Client: The target is a DUF4298 domain-containing protein from Chloroflexota, possibly a single domain of it.

Target sequence: MLKVQIKEEYADILDPLQESVDEALHRYALEKVQTRILELEQRAQDWEERYGCSYDLFAYRTATDEEYVKQLDASAATQQWEGDLISWEFDTEALREWRRHLQKLLIK

Starting nanobody: QVQLQESGGGLVQPGGSLRLSCAASGTTLSLHLNGWYRQAPGKERELVASITSKGRTHYAESVEGRFTISRDNVKNTLYLQMNSLKPEDTAMYYCRDYRSDSWGQGTQVTVSS

Predicted complex (target, then binder):
């Protein structure tokens, strides 16, 4: 159990205090988690628009399709694809992790 | 055909350092994206660090500033220098060559006080 100090001016407003604080923290945590998920989903959509496919397909093609890689390397717009693949993988992992946080908050 | 062999793992105290190596045959690491992954018991395998064919590096947030990935093109070997090790770094560490989608057998890193 963590202890925090709360300004006394809130005690009359947040009655009963403990239950009110617990509910407020839960709502705030939900808001933060949902905001982060939306940000990561937007980044995932931006990647899909840039490369025209899902992450799984992009990872597969860059690993197996030599002509596709040659096309990516030849264009200034896509020659950074290796860095983009890595950044996309990190975003995919982060989205999975934050969705687990959401599940934990909803299972109370 | 493609073989990746990790080494350099072991038992180390918190705050210690280890250097992992991944010797490759059947592929030329400098031509491809390579990475280090780790898997702790009961968890999914996660990307730790990667290095592109052009030498750019990327790190997981949890290890940035403490770990350094590098590649020796003459020895065809990928390295992971791990400093300021924490108990949460305990895992089996794997190297990966993305082009061949090949993985090594792993080397165990254990950080305990």
């Amino acid at each position: 159990m963590l202890k925090v100090q709360i300004k006394e001016e809130y005690a009359d407003i947040l009655d009963p205090l403990q239950e009110s604080v617990d509910e407020a923290l839960h709502r705030y945590a939900l808001e933060k988690v949902q905001t982060r998920i939306l940000e990561l989903e937007q980044r995932a959509q931006d990647w899909e628009e840039r490369y025209g496919c899902s992450y799984d397909l992009f990872a597969y093609r860059t690993a197996t399709d030599e002509e596709y890689v040659k096309q990516l390397d030849a264009s200034a717009a896509t020659q950074q694809w290796e860095g983009d693949l890595i950044s996309w993988e990190f975003d995919t992992e982060a989205l999975r992790e934050w969705r687990r946080h959401l599940q934990k908050l909803l299972i109370k | 055909q493609v073989q990746l062999q990790e080494s350099g793992g072991g038992l180390v105290q918190p705050g210690g350092s280890l250097r992992l190596s991944c010797a490759a045959s059947g592929t030329t690491l400098s031509l491809h994206l390579n990475g280090w992954y780790r898997q702790a018991p009961g968890k999914e395998r996660e990307l730790v660090a990667s290095i592109t064919s052009k030498g750019r590096t990327h790190y997981a947030e949890s290890v940035e500033g403490r770990f350094t990935i590098s590649r020796d093109n003459v020895k065809n070997t990928l390295y992971l220098q791990m400093n300021s090790l924490k108990p949460e770094d305990t895992a089996m560490y794997y190297c990966r060559d993305y082009r061949s989608d090949s993985w090594g057998q792993g080397t165990q890193v254990t950080v305990s006080s």

Consultant: Every structure and every effect on binding described here comes from computation, not experiment.

Client: Numbering each chain sequentially, take the binder's serine 53 to histidine, in CDR2. The serine hydrogen-bonds to target Glu82, including a backbone bond.

Consultant: Predicted binding is reduced, and no reliable pose emerges. The ring probably cannot reproduce the small hydroxyl's bonding geometry.

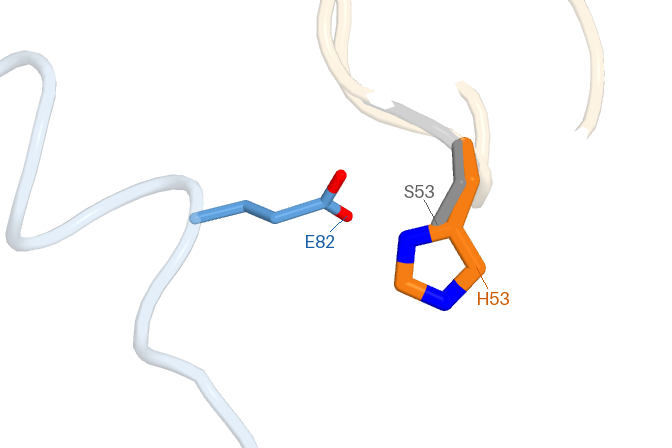
Serine 53 to histidine, overlaid on the earlier pose beside Glu82, with the old side chain gray, the new orange and the target blue. In every panel, a dashed line is a polar contact in that particular model; the text counts only contacts that most of the models share.

Client: What about serine 53 to glycine, at that same Glu82 contact?

Consultant: This is also a poorer predicted binder, with an uncertain pose. Since both larger and smaller replacements lose ground, the hydroxyl itself likely matters.

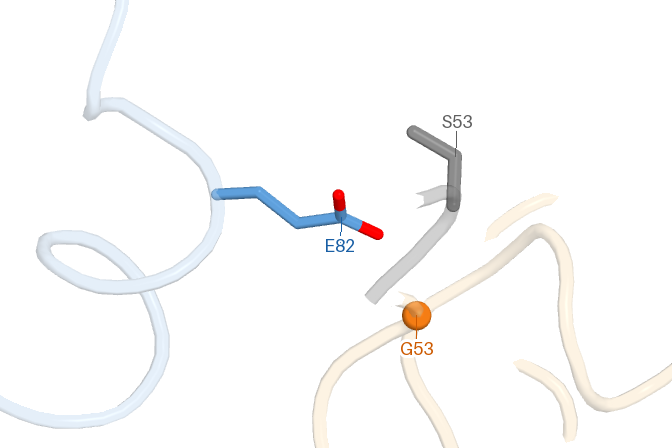
Serine 53 to glycine, beside target Glu82.

Client: The binder's His58, in CDR2, rests against target Ile86. What does histidine 58 to tyrosine do?

Consultant: Predicted binding is greatly improved, making this the incumbent, the design later steps build on. Tyrosine covers target Gly83 as well as Ile86, though binder Arg99 loses a hydrogen bond to the backbone of target Ala63. Glycine leaves the helix surface open, which probably suits a longer flat ring.

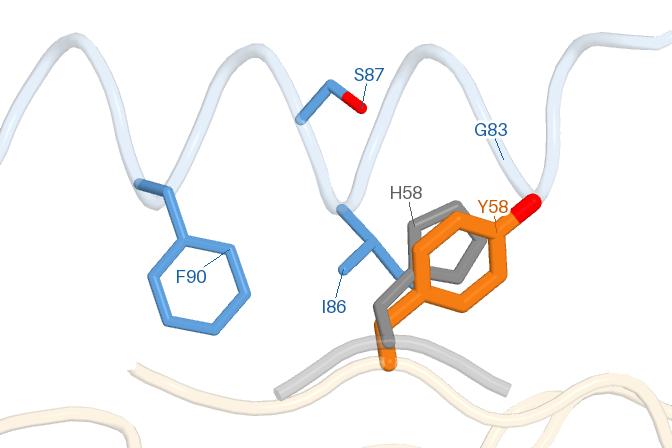
Histidine 58 to tyrosine, with target Gly83, Ile86, Ser87 and Phe90.

Client: And arginine 56 to glutamate? This CDR2 arginine has no lasting contact with the target.

Consultant: The substitution is computed to be favorable and joins the incumbent. Glutamate only grazes target Gln80, so contacts do not explain the gain.

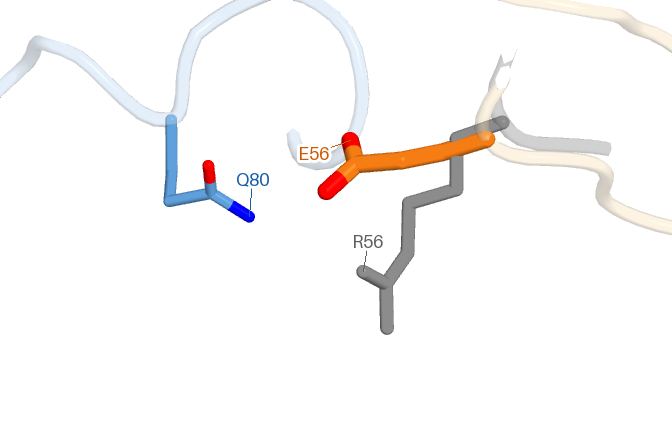
Arginine 56 to glutamate, near target Gln80.

Client: Thr28, in CDR1, also lacks a steady partner. How does threonine 28 to isoleucine fare?

Consultant: Predicted binding is essentially unchanged, so threonine stays. Isoleucine finds no partner either. Binder Leu33 loses touch with target Leu85, and binder Arg99 loses a salt bridge to target Glu66, at no evident cost.

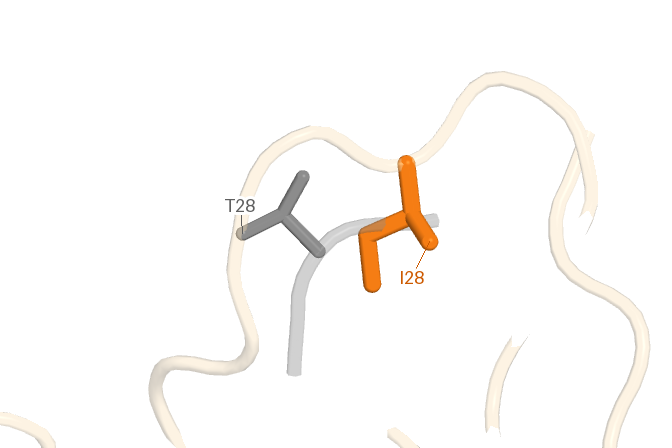
Threonine 28 to isoleucine, with no target residue near enough to draw.

Client: In CDR3, Tyr98 hydrogen-bonds to target Glu89. What about tyrosine 98 to arginine?

Consultant: Predicted binding is about the same, and the incumbent stands. Arginine forms a salt bridge with Glu89 and lies against target Leu85, apparently an even trade for the hydrogen bond.

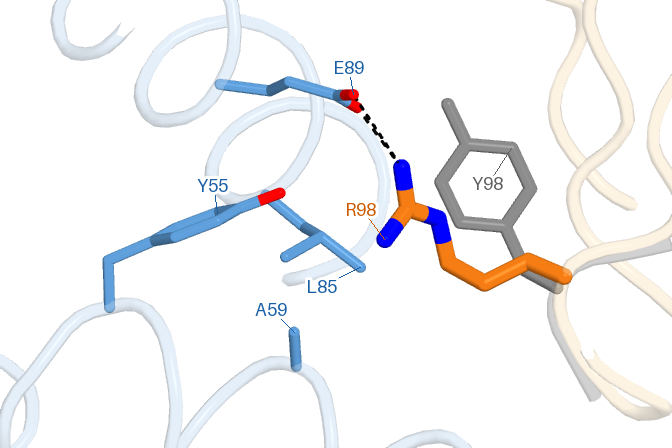
Tyrosine 98 to arginine, with target Tyr55, Ala59, Leu85 and Glu89.

Client: Suppose tyrosine 98 to arginine, at that Glu89 contact, comes with leucine 33 to alanine. This CDR1 leucine touches target Glu82, Leu85 and Ile86.

Consultant: The pair is predicted to bind more tightly, and both are kept. Ala33 retains only Ile86, while Arg98 again reaches Leu85 and Glu89. Binder His32 gains contact with target Thr62 and Ala63, including a hydrogen bond to Thr62's backbone. Arginine alone was neutral, so alanine seems to contribute, perhaps by letting CDR1 settle closer, though it may need the arginine.

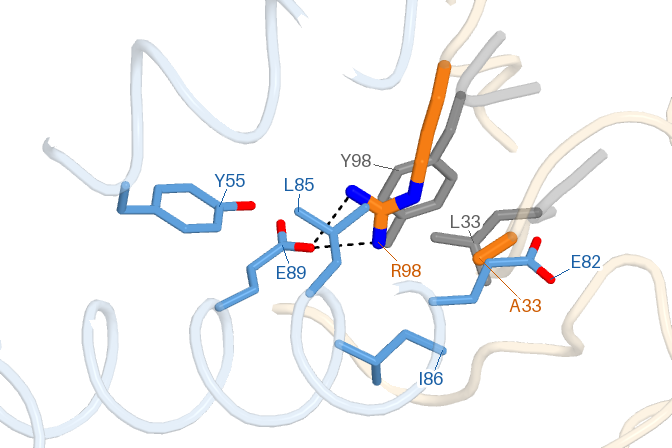
Leucine 33 to alanine and tyrosine 98 to arginine, with target Tyr55, Glu82, Leu85, Ile86 and Glu89.

Client: The binder's Thr52, in CDR2, sits against target Glu82. What happens with threonine 52 to glycine?

Consultant: It is predicted to impair binding. Glycine hardly reaches Glu82, and although binder Ala33 picks up that contact, binder His32 no longer packs against target Thr62. Removing the side chain probably leaves a gap or loosens the loop.

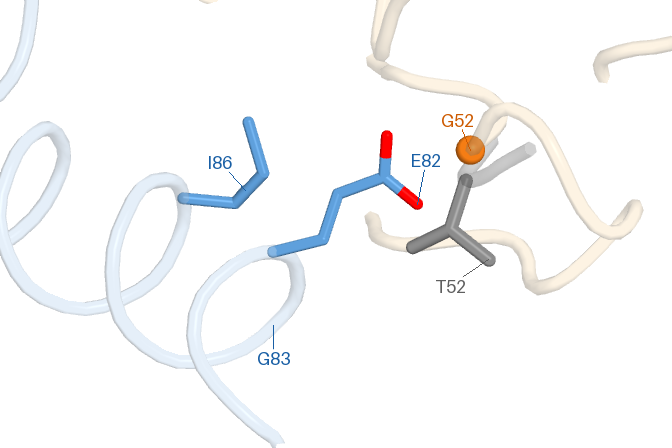
Threonine 52 to glycine, with target Glu82, Gly83 and Ile86.

Client: The binder's Arg96 forms a salt bridge with target Glu89. What about arginine 96 to asparagine?

Consultant: Predicted binding barely moves, and arginine stays. Asparagine makes no steady contact, while binder Ala33 gains target Glu82. The bridge may be dispensable because other binder residues, including Arg98, also engage Glu89.

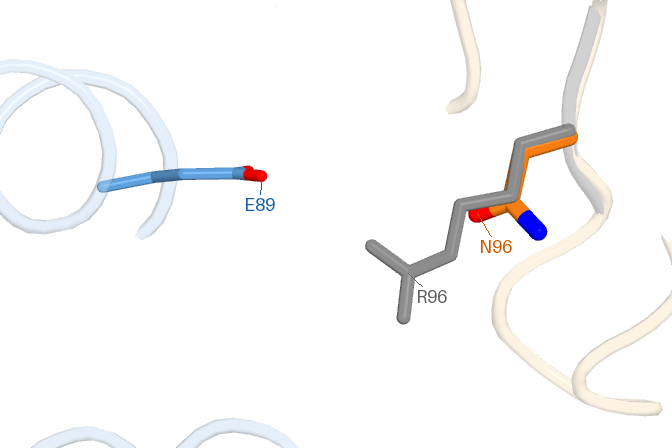
Arginine 96 to asparagine in the binder, near target Glu89.

Client: And serine 50 to phenylalanine? This CDR2 serine lies against target Ile86.

Consultant: That is a far poorer predicted binder. Phenylalanine still touches Ile86, but binder His32 loses its hold on target Thr62 and Trp81, even as binder Arg99 regains the backbone bond to target Ala63. Although a hydrophobic ring suits isoleucine chemically, its bulk probably shifts the binder.

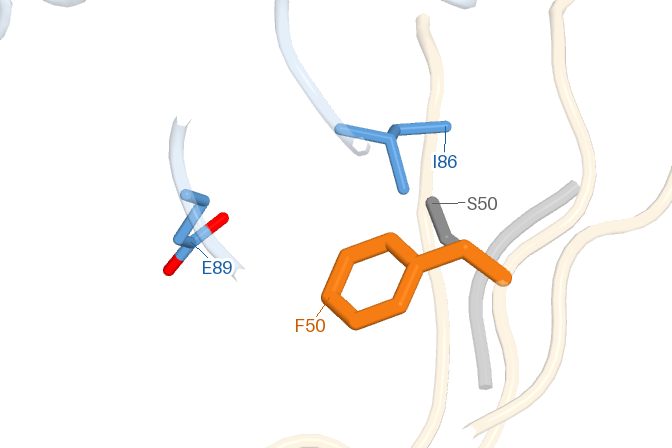
Serine 50 to phenylalanine, with target Ile86 and Glu89.

Client: The binder's Tyr59 just brushes target Phe90. What does tyrosine 59 to lysine do?

Consultant: Predicted binding is effectively unchanged, so the incumbent remains. Lysine makes the same glancing contact.

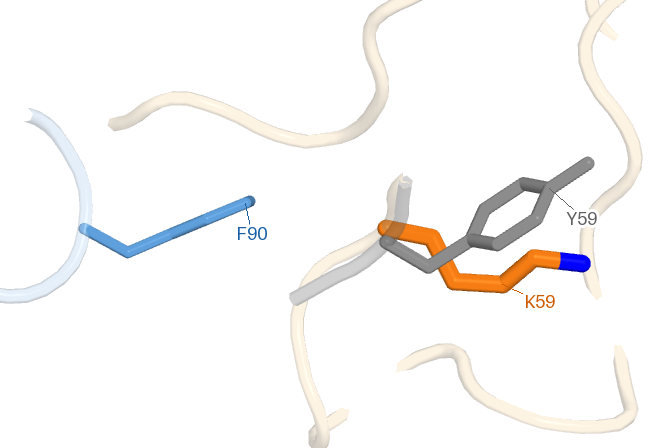
Tyrosine 59 to lysine, near target Phe90.

Client: And tyrosine 59 to tryptophan, at that marginal Phe90 contact?

Consultant: Again predicted binding holds level, and tyrosine stays. Tryptophan scarcely meets Phe90 either, suggesting this side chain lies mostly outside the interface.

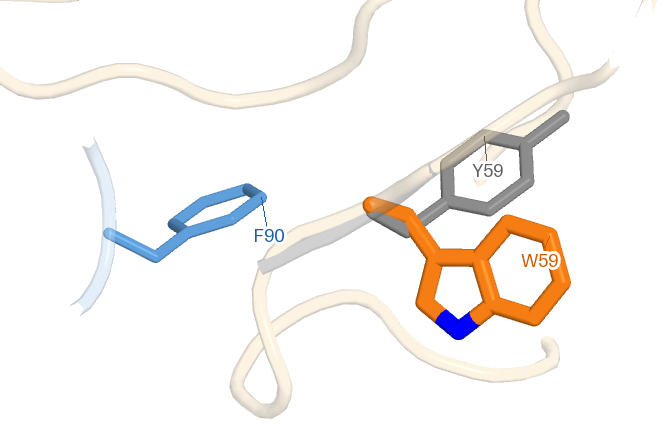
Tyrosine 59 to tryptophan, near target Phe90.

Client: What about threonine 52 to valine, where threonine leans on target Glu82?

Consultant: The substitution is computed to be roughly neutral and is not kept. Valine preserves the Glu82 contact, and binder Ala33 adds one. Valine resembles threonine in shape, so shape seems to count more than the hydroxyl.

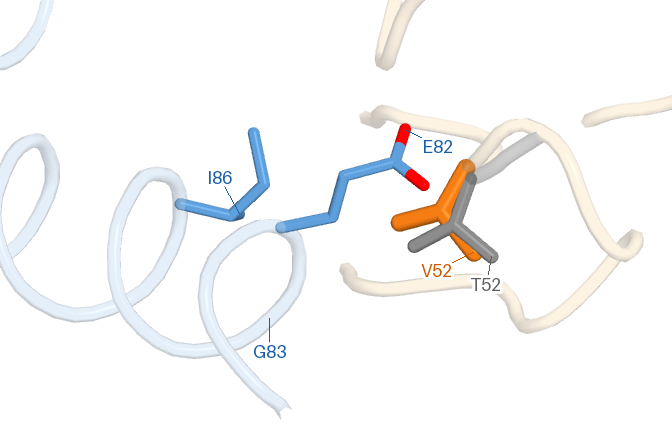
Threonine 52 to valine, with target Glu82, Gly83 and Ile86.

Client: Take histidine 32 to tyrosine with arginine 98 to tyrosine. His32 touches target Thr62, Ala63 and Trp81 and bonds to Thr62's backbone; Arg98 touches target Leu85 and pairs with Glu89.

Consultant: Together they are predicted to bind more weakly. Tyr32 keeps histidine's contacts, adds hydrogen bonds to Thr62 and Ala63, and reaches Leu85. Tyr98 only hydrogen-bonds to Glu89, and binder Ala33 shifts from target Ile86 to Glu82. The rings may crowd each other, but neither substitution can be blamed alone.

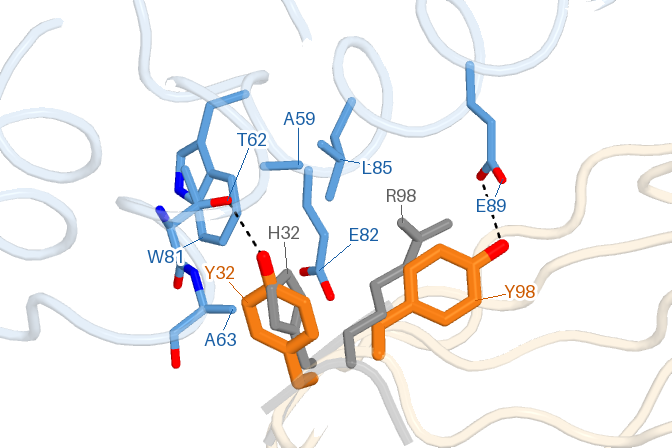
Histidine 32 to tyrosine and arginine 98 to tyrosine, with target residues including Thr62, Ala63, Trp81, Leu85 and Glu89.

Client: How does threonine 52 to tyrosine fare at threonine's contact with target Glu82?

Consultant: Predicted binding is sharply reduced, with no dependable pose. Taken with glycine and valine, this suggests a space that fits a small branched side chain but not a ring.

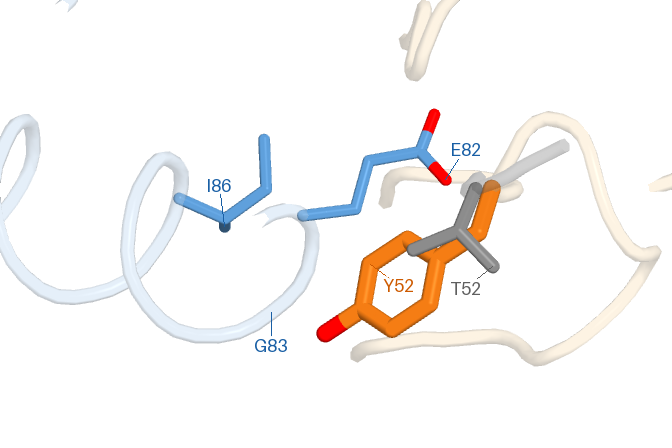
Threonine 52 to tyrosine, with target Glu82, Gly83 and Ile86.

Client: What about tyrosine 58 to isoleucine with arginine 96 to lysine? The binder's Tyr58 covers target Gly83 and Ile86, and its Arg96 pairs with target Glu89.

Consultant: The combination is computed to be unfavorable. Isoleucine touches Gly83, Ile86 and also target Phe90, while lysine has no stable partner. Losing that bridge was tolerated with asparagine, so suspicion falls on the missing ring, though this step cannot separate the two.

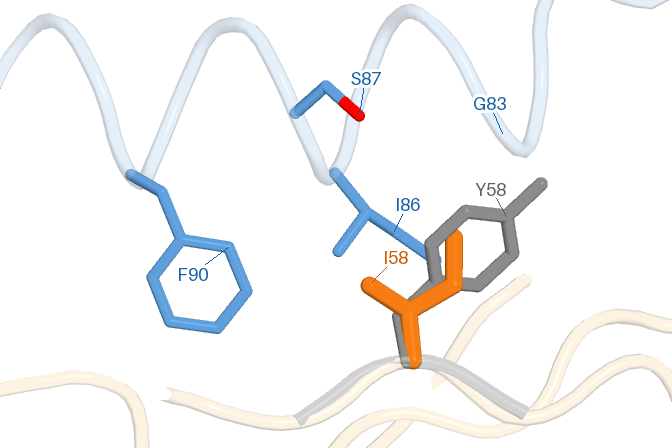
Tyrosine 58 to isoleucine, with target Gly83, Ile86, Ser87 and Phe90.

Client: And threonine 52 to tyrosine with arginine 99 to leucine? Thr52 contacts target Glu82, and Arg99 forms a salt bridge with target Glu66.

Consultant: The pair is predicted to bind much more weakly, and its pose is unresolved. Tyr52 alone had a similar effect, so little can be inferred about leucine.

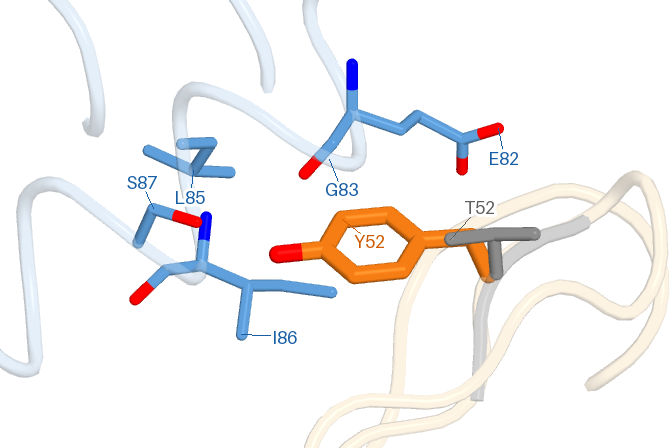
Threonine 52 to tyrosine, overlaid on the earlier pose, with target Glu82, Gly83, Leu85, Ile86 and Ser87.

Client: Which design comes out best overall?

Consultant: The incumbent, carrying leucine 33 to alanine, arginine 56 to glutamate, histidine 58 to tyrosine and tyrosine 98 to arginine. It is a far better predicted binder than the start, with a confidently modelled interface.

Final sequence: QVQLQESGGGLVQPGGSLRLSCAASGTTLSLHANGWYRQAPGKERELVASITSKGETYYAESVEGRFTISRDNVKNTLYLQMNSLKPEDTAMYYCRDRRSDSWGQGTQVTVSS

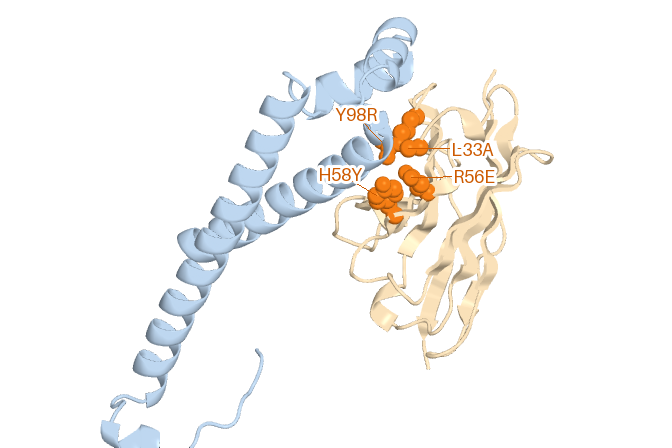
The final complex, with the target pale blue, the binder pale orange and the substituted side chains as orange spheres.

Client: What does this target want from a binder?

Consultant: The predictions favor a close fit along the target helix from Trp81 to Arg100. On the binder, they favor tyrosine at 58 over target Gly83 and Ile86, and small residues at 33 and 50 against Ile86, with Ala33 supported only alongside Arg98. Target Glu82 is best met by binder Ser53 and a small branched side chain at 52. Glutamate is preferred to arginine at binder position 56, for unclear reasons.

Binder His32 holds target Thr62, Ala63 and Trp81. Target Glu89 takes polar partners, binder Tyr37, Arg96 and Arg98, though the Arg96 bridge seems optional, and binder Arg99 pairs with target Glu66. In the framework, left unvaried, Leu47 and Ala60 cover target Phe90, and Glu44 pairs with the target's Arg96 and Arg100.

Binder positions 28 and 59 appear tolerant. The predictions argue against rings at 50, 52 or 53, glycine at 52 or 53, and tyrosines at both 32 and 98, where extra contacts do not bring better predicted binding.